# Nanobody variants against a Paenibacillus KCTD9 protein

The target is a Paenibacillus sequence annotated as BTB/POZ domain-containing protein KCTD9: MSKKKKTMAIEAPILPIELPVLEQTELQSHAFFEMGIIQDCVWDGQQARKVIFDKIIFKNVTFTETALNEVELTDVIFDKCDLSNADFSDAIIHRTVFKNCKMIGMNLTGATLRNMIWKDNLADYSNFRMSDMKQVSFQDNSMGKSDFSFAKLQKLELFQCQIDQAQFSNTKLAGLDLSTCEFNGIAVAPEDLKDCVISREQAYVFVALFGLILKE

The starting binder is a 126-residue nanobody: EVQLVESGGGLVQAGGSLRLFCAASGFSVEYSFTAWLRQAPGKRREWVADILLIDDTYYADSVKDRFTISRDNAKNTVSLQMNSLKPEDTAIYFCARSDYFELGIDGGDLSLYAYWGQGTQVTVSS

All structures and binding outcomes here are computational predictions, and none has been measured. Residues are numbered sequentially along each chain, not by an antibody scheme.

The site has two parts. The target's N-terminal loop, from about Lys4 to Ile17, offers both backbone and side chains. Its strands present hydrophobic Ile57, Ile77, Val97 and Ile117 alongside Lys59, Asp79, Lys99, Lys119 and Gln139. The nanobody meets this site with its three binding loops, CDR1, CDR2 and CDR3.

Each variant is built on the running best, initially the starting binder, and compared with it. Mutations carry forward only when the variant improves on it.

## Ile54 to Glu

In CDR2, Ile54 rests against target Lys119. With glutamate here, the modelled interaction is about the same.

Glu54 keeps that contact and forms a salt bridge with target Lys99, but it also sits near the negative target Asp120. Attraction and repulsion may roughly cancel.

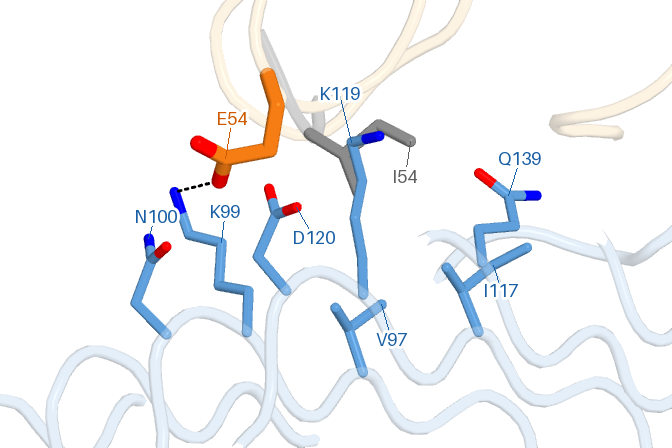
Ile54 to Glu, with the old side chain gray, the new one orange, and target residues including Lys99, Lys119 and Asp120 blue. Here and below, any dashes link polar atoms that lie close in one sampled model; only those that persist from model to model count as bonds in the text.

## Ile54 to Phe, Phe101 to His, Glu102 to Gly, Gly104 to Arg

Ile54 touches target Lys119. In CDR3, Phe101 makes a backbone hydrogen bond with target Ile10 and lies against Ile10 and Ile117, while binder Glu102 and Gly104 graze target Lys6. The four mutations leave the modelled interaction essentially unchanged.

In a shifted pose, Phe54 meets target Ile77, Asp79 and Lys99, and Arg104 reaches target Phe159. His101 preserves the backbone bond, which uses no side-chain atoms. Gains and losses could be masking one another.

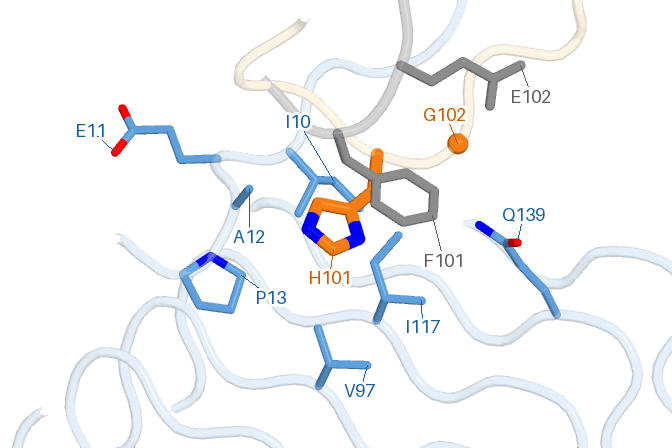
Phe101 to His and Glu102 to Gly, with target Ile10, Ala12, Ile117 and Gln139.

## Tyr31 to Asp

Tyr31 in CDR1 covers target Ile57 and Ile77 and hydrogen-bonds to target Lys59. Aspartate makes the modelled interaction much weaker.

No reliable pose emerges. A short, charged side chain probably cannot replace a ring over two isoleucines, even with a lysine nearby.

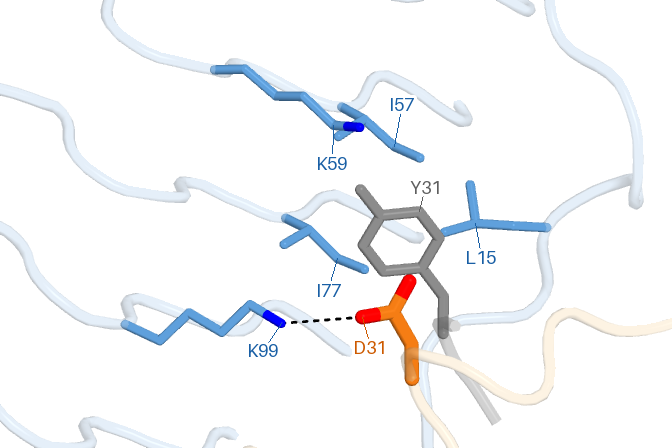
Tyr31 to Asp, with target Ile57, Lys59 and Ile77.

## Tyr31 to Phe, Phe101 to Met, Gly104 to Leu, Ile105 to Thr

Tyr31 sits on the target's isoleucine pair, and Phe101 on target Ile10 and Ile117. Gly104 brushes target Lys6, and Ile105 leans on target Lys4. The modelled interaction gets stronger, and this variant becomes the running best.

The pose shifts. Phe31 gives up the hydrogen bond to target Lys59 but keeps both isoleucines and adds target Leu15. Met101 retains the backbone bond and spreads across target Glu11, Ala12, Pro13, Val97, Met116 and Ile117. Thr105 meets target Lys5, while Leu104 makes little contact. Improved hydrophobic packing is plausible, but no single mutation can take the credit.

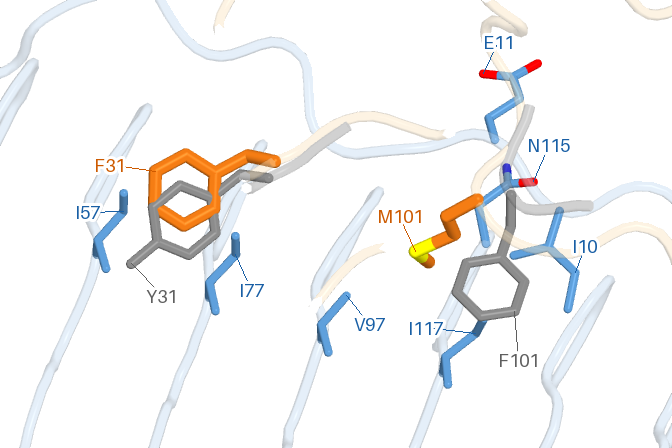
Phe101 to Met and Tyr31 to Phe, with target Ile10, Ile57, Ile77, Val97 and Ile117.

## Phe31 to Leu, Tyr100 to Phe, Glu102 to Ala

Phe31 contacts target Leu15, Ile57 and Ile77. In CDR3, Tyr100 lies along target Ala9 to Glu11, and Glu102 touches target Ile117. The result is a much weaker modelled interaction, with no dependable pose.

Losing the ring at 31 would fit the aspartate result, although the missing hydroxyl at 100 could also matter.

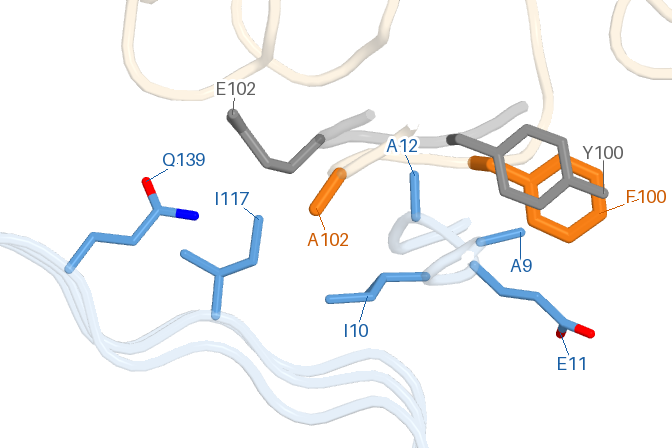
Tyr100 to Phe and Glu102 to Ala, with target Ala9, Ile10, Glu11 and Ile117.

## Ser28 to Thr, Asp56 to Asn, Asp99 to Asn

Ser28 in CDR1 touches target Ile17, Asp56 in CDR2 forms a salt bridge with target Lys119, and Asp99 in CDR3 pairs its backbone with target Ala12. The modelled interaction gets weaker.

The binder's placement becomes uncertain. Removing two negative charges beside a lysine-rich surface is a likely cost, though the mutations are not tested separately.

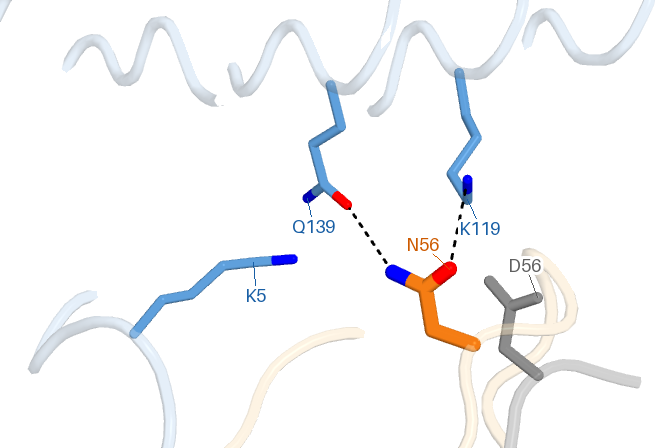
Asp56 to Asn, with target Lys5, Lys119 and Gln139.

## Glu102 to Asn

Glu102 rests against target Ile117. With asparagine, the modelled interaction holds about steady.

Asn102 only skims target Thr7 to Ile10, and binder Leu53 regains a contact with target Val97. The glutamate's packing appears dispensable.

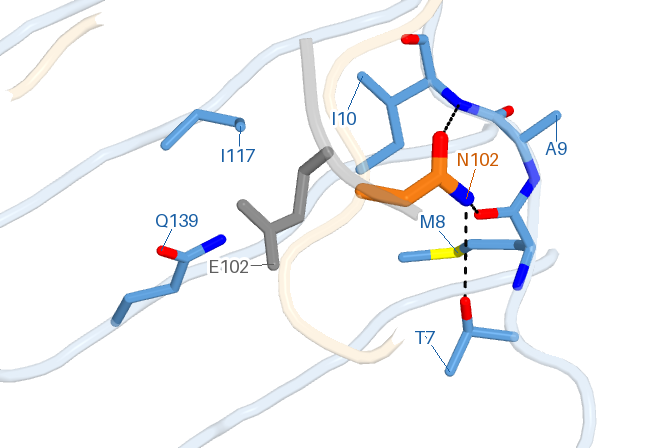
Glu102 to Asn, with target Thr7 to Ile10 and Ile117.

## Glu102 to Gly

This mutation removes the same side chain from target Ile117 altogether. Again, the modelled interaction hardly changes.

Gly102 has just a glancing contact with target Met8, supporting the inference that this side chain contributes little here.

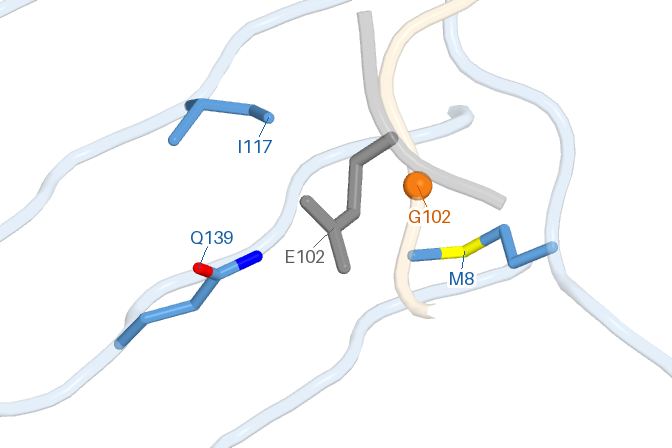
Glu102 to Gly, with target Met8, Ile117 and Gln139.

## Phe27 to Arg, Ile54 to Val, Asp56 to His, Asp109 to Arg

Phe27 in CDR1 grazes target Ile17, Ile54 now lies against target Lys99, and Asp56 pairs with target Lys119. Asp109 in CDR3 has no lasting contact. Together, the mutations weaken the modelled interaction greatly.

No pose can be trusted. The binder loses two acids and gains two arginines, which probably suits the target's lysines poorly.

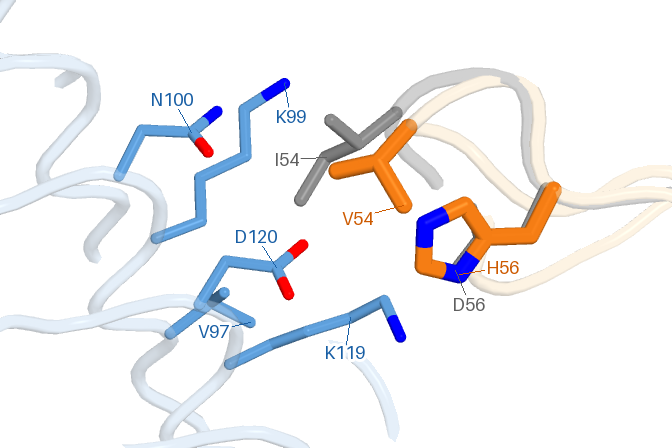
Asp56 to His and Ile54 to Val, laid onto the earlier design's pose, with target Lys99, Lys119 and Asp120.

## Met101 to Phe, Glu102 to Gly, Thr105 to Val, Leu112 to Ile

All four positions lie in CDR3. Met101 spans the target's loop and strands, Glu102 touches target Ile117, Thr105 meets target Lys5, and Leu112 brushes target Lys6 and Ala9. The modelled interaction becomes far weaker.

Without a reliable pose, contacts cannot explain the loss. Glycine at 102 is tolerated alone, which points to the other mutations or to the combination.

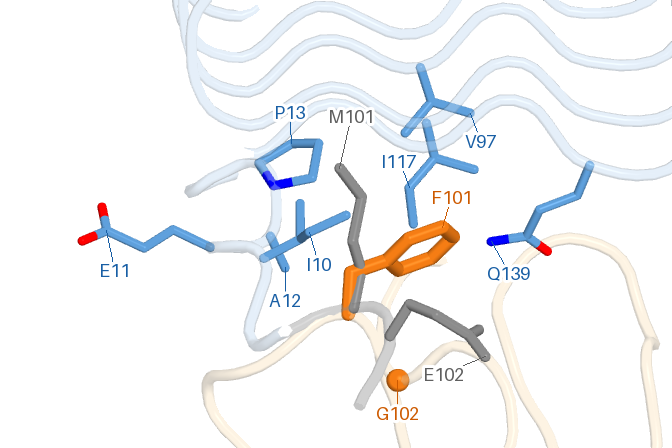
Met101 to Phe and Glu102 to Gly, with target Ile10 to Pro13, Val97 and Ile117.

## Ile54 to Val

Ile54 contacts target Lys99, and valine shortens it by one carbon. The modelled interaction strengthens, so Val54 joins the running best.

Val54 settles against target Ile117 and Lys119. Beside it, Leu53 gains target Val97 and Asp55 forms a salt bridge with target Lys99, although Ser28 leaves target Ile17. The smaller side chain may let CDR2 seat better. The earlier loss in a variant containing Val54 therefore probably depends on the accompanying mutations.

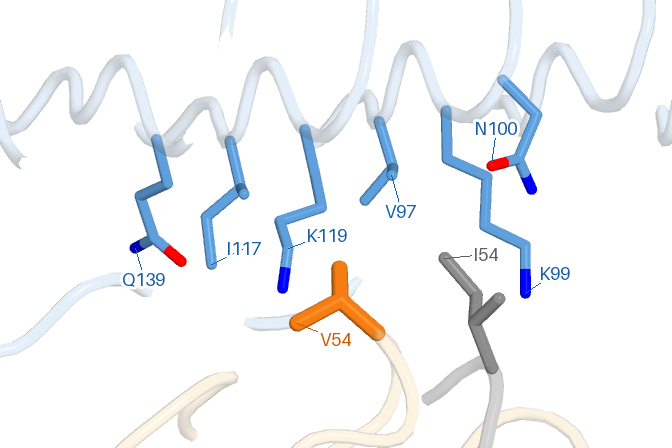
Ile54 to Val, with target Val97, Lys99, Ile117 and Lys119.

## Leu53 to Ile, Met101 to Lys, Glu102 to Gly, Leu104 to Gly

Leu53 touches target Pro13 and Val97, part of the largely hydrophobic patch that Met101 covers. Glu102 now bonds with target Lys6 and Gln139, and Leu104 lies along target Thr7 to Ala9. This set makes the modelled interaction much weaker.

The pose is unresolved. Placing lysine's charge in that patch is a plausible cause, and the two glycines may also loosen CDR3.

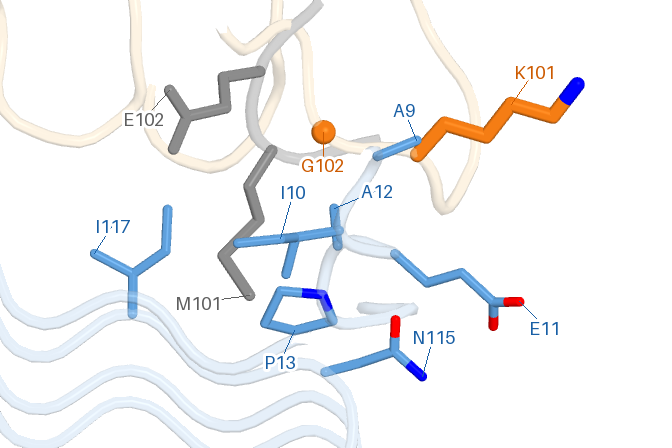
Met101 to Lys and Glu102 to Gly, laid onto the earlier design's pose, with target Ala9 to Pro13 and Ile117.

## Phe31 to Tyr, Leu103 to Phe, Leu104 to Ser

Phe31 covers target Leu15, Ile57 and Ile77. In CDR3, Leu103 has no consistent partner, while Leu104 contacts target Thr7 to Ala9. The modelled interaction gets stronger, and all three mutations carry forward.

Tyr31 keeps the isoleucines and restores the hydrogen bond to target Lys59. Phe103 picks up target Ala9 as Ser104 largely withdraws. Elsewhere, binder Asp50 forms a salt bridge with target Lys6, and Leu53 gains a backbone hydrogen bond to target Lys99. The added polar bonds and the new ring may both help, but their shares are unknown.

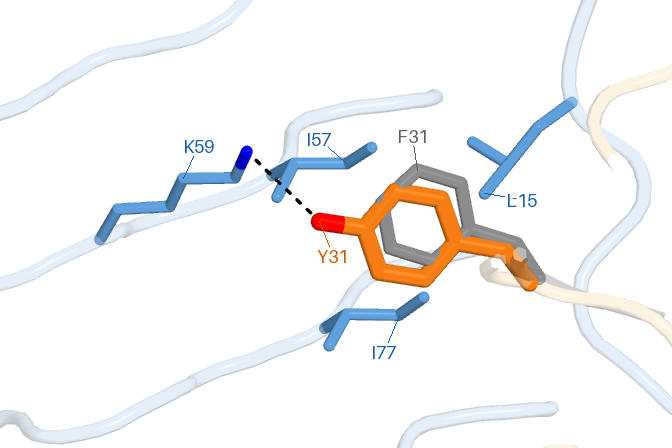
Phe31 to Tyr, with target Leu15, Ile57, Lys59 and Ile77.

## Gly26 to Asn, Asp56 to Arg, Asp99 to Pro

Gly26 in CDR1 skims target Ile17, Asp56 pairs with target Lys119, and Asp99 bonds to the backbone of target Ala12. A much weaker modelled interaction follows.

Asn26 stays peripheral, and Pro99 keeps the backbone bond. Arg56 leaves target Lys119 for Gln139, Phe159 and a salt bridge with Asp140, while binder Thr57 and Tyr58 lose hydrogen bonds to target Lys3 and Lys4. Charge reversal may displace this stretch of CDR2, though proline could also strain CDR3. A new salt bridge does not guarantee a net gain.

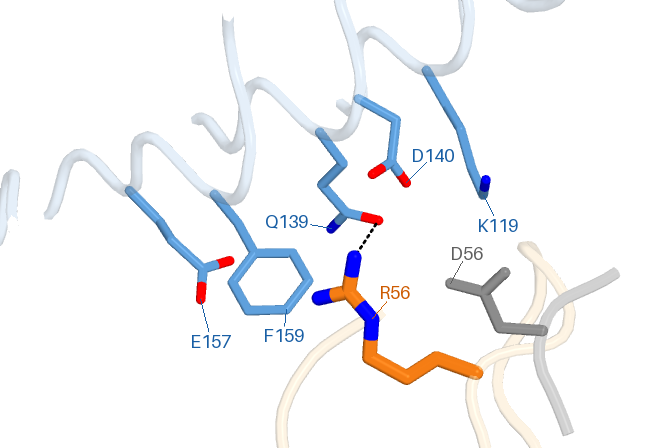
Asp56 to Arg, with target Lys119, Gln139, Asp140 and Phe159.

## Met101 to Phe

Met101 bonds to the backbone of target Ile10 and touches target Ile10 to Pro13, Val97, Met116 and Ile117. With phenylalanine, the modelled interaction is stronger, giving a new running best.

Phe101 keeps the backbone bond, but its packing narrows to target Ala12 and Pro13, and the pose shifts. Ser28, Tyr31 and Val54 gain target Ile17, Asp79 and Lys99, respectively, and binder Glu30 escapes the like charge of target Asp79. Tyr31 and Asp50 lose their bonds to target Lys59 and Lys6.

The benefit may come from reseating the whole binder. It may also depend on context, since this mutation appears in an earlier variant that fares much worse.

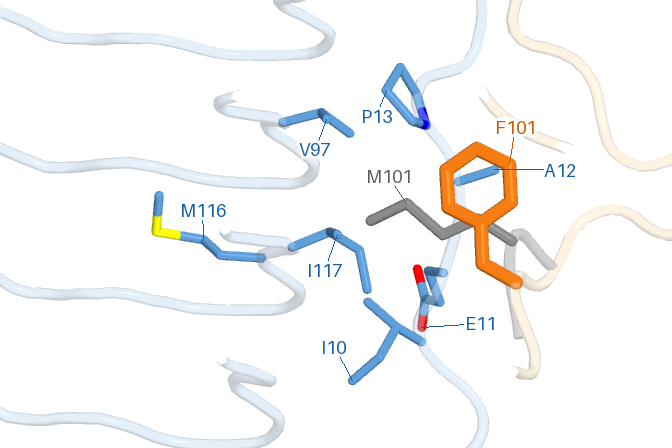
Met101 to Phe, with target Ile10, Ala12, Pro13, Val97 and Ile117.

## Phe27 to Trp

Phe27 makes only light contact with target Ile17. Enlarging the ring weakens the modelled interaction.

Trp27 merely brushes target Leu15 and Ile17, and binder Glu102 loses contact with target Ala9. These small changes do not clearly explain the result.

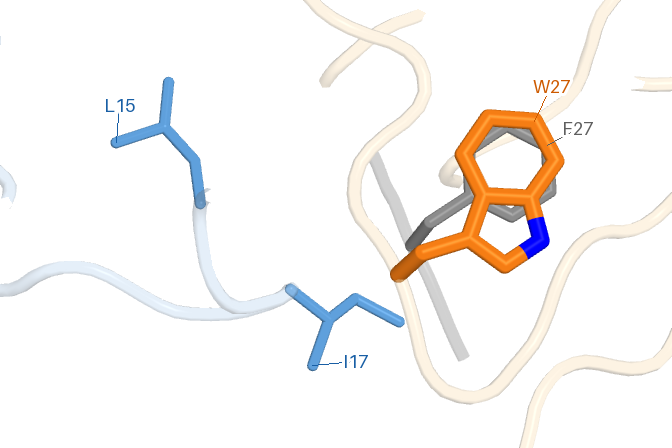
Phe27 to Trp, with target Leu15 and Ile17.

## The resulting design

The overall best is the variant made by the lone Met101 to Phe mutation: EVQLVESGGGLVQAGGSLRLFCAASGFSVEYSFTAWLRQAPGKRREWVADILLVDDTYYADSVKDRFTISRDNAKNTVSLQMNSLKPEDTAIYFCARSDYFEFSTDGGDLSLYAYWGQGTQVTVSS

It differs from the start by Ile54 to Val, Leu103 to Phe, Gly104 to Ser and Ile105 to Thr. Its modelled interaction is much stronger than the starting binder's, and its interface is predicted with confidence.

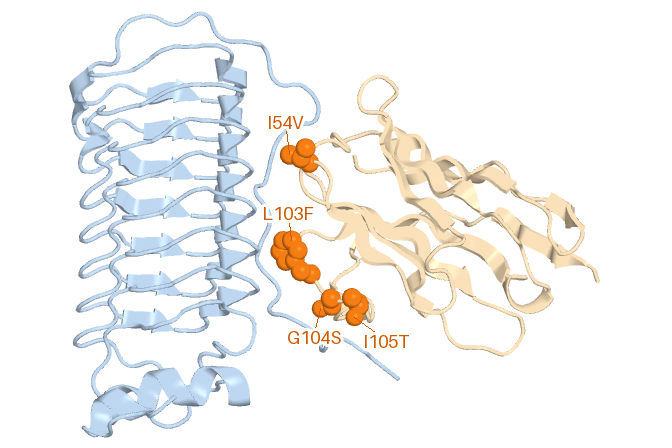
The whole final complex, with the target pale blue, the binder pale orange, and side chains that differ from the start as orange spheres.

## What this target wants from a binder

In CDR1, the predictions favor an aromatic ring at 31 over target Ile57 and Ile77. Both tyrosine and phenylalanine appear in improved variants. In the best design, Tyr31 also hydrogen-bonds to target Asp79, while Glu30 pairs with target Lys59.

In CDR2, they favor compact hydrophobic residues followed by acids. Leu53 covers target Val97, valine is preferred to isoleucine at 54, and Asp55 and Asp56 between them engage target Lys99 and Lys119. Every variant replacing Asp56 fares worse, although each carries other mutations.

In CDR3, the favored design follows the target's N-terminal loop. Positions 99 and 101 pair with the backbone of target Ala12 and Ile10, with Tyr100 packed between them. Phenylalanine is preferred to methionine at 101 in this setting, and Phe103 reaches target Thr7, Ile117, Lys119 and Gln139. Position 102 tolerates asparagine or glycine where tested alone.

The predictions argue against aspartate at 31 and tryptophan at 27. Less directly, they discourage lysine at 101 and the removal or reversal of negative charge facing the target's lysines.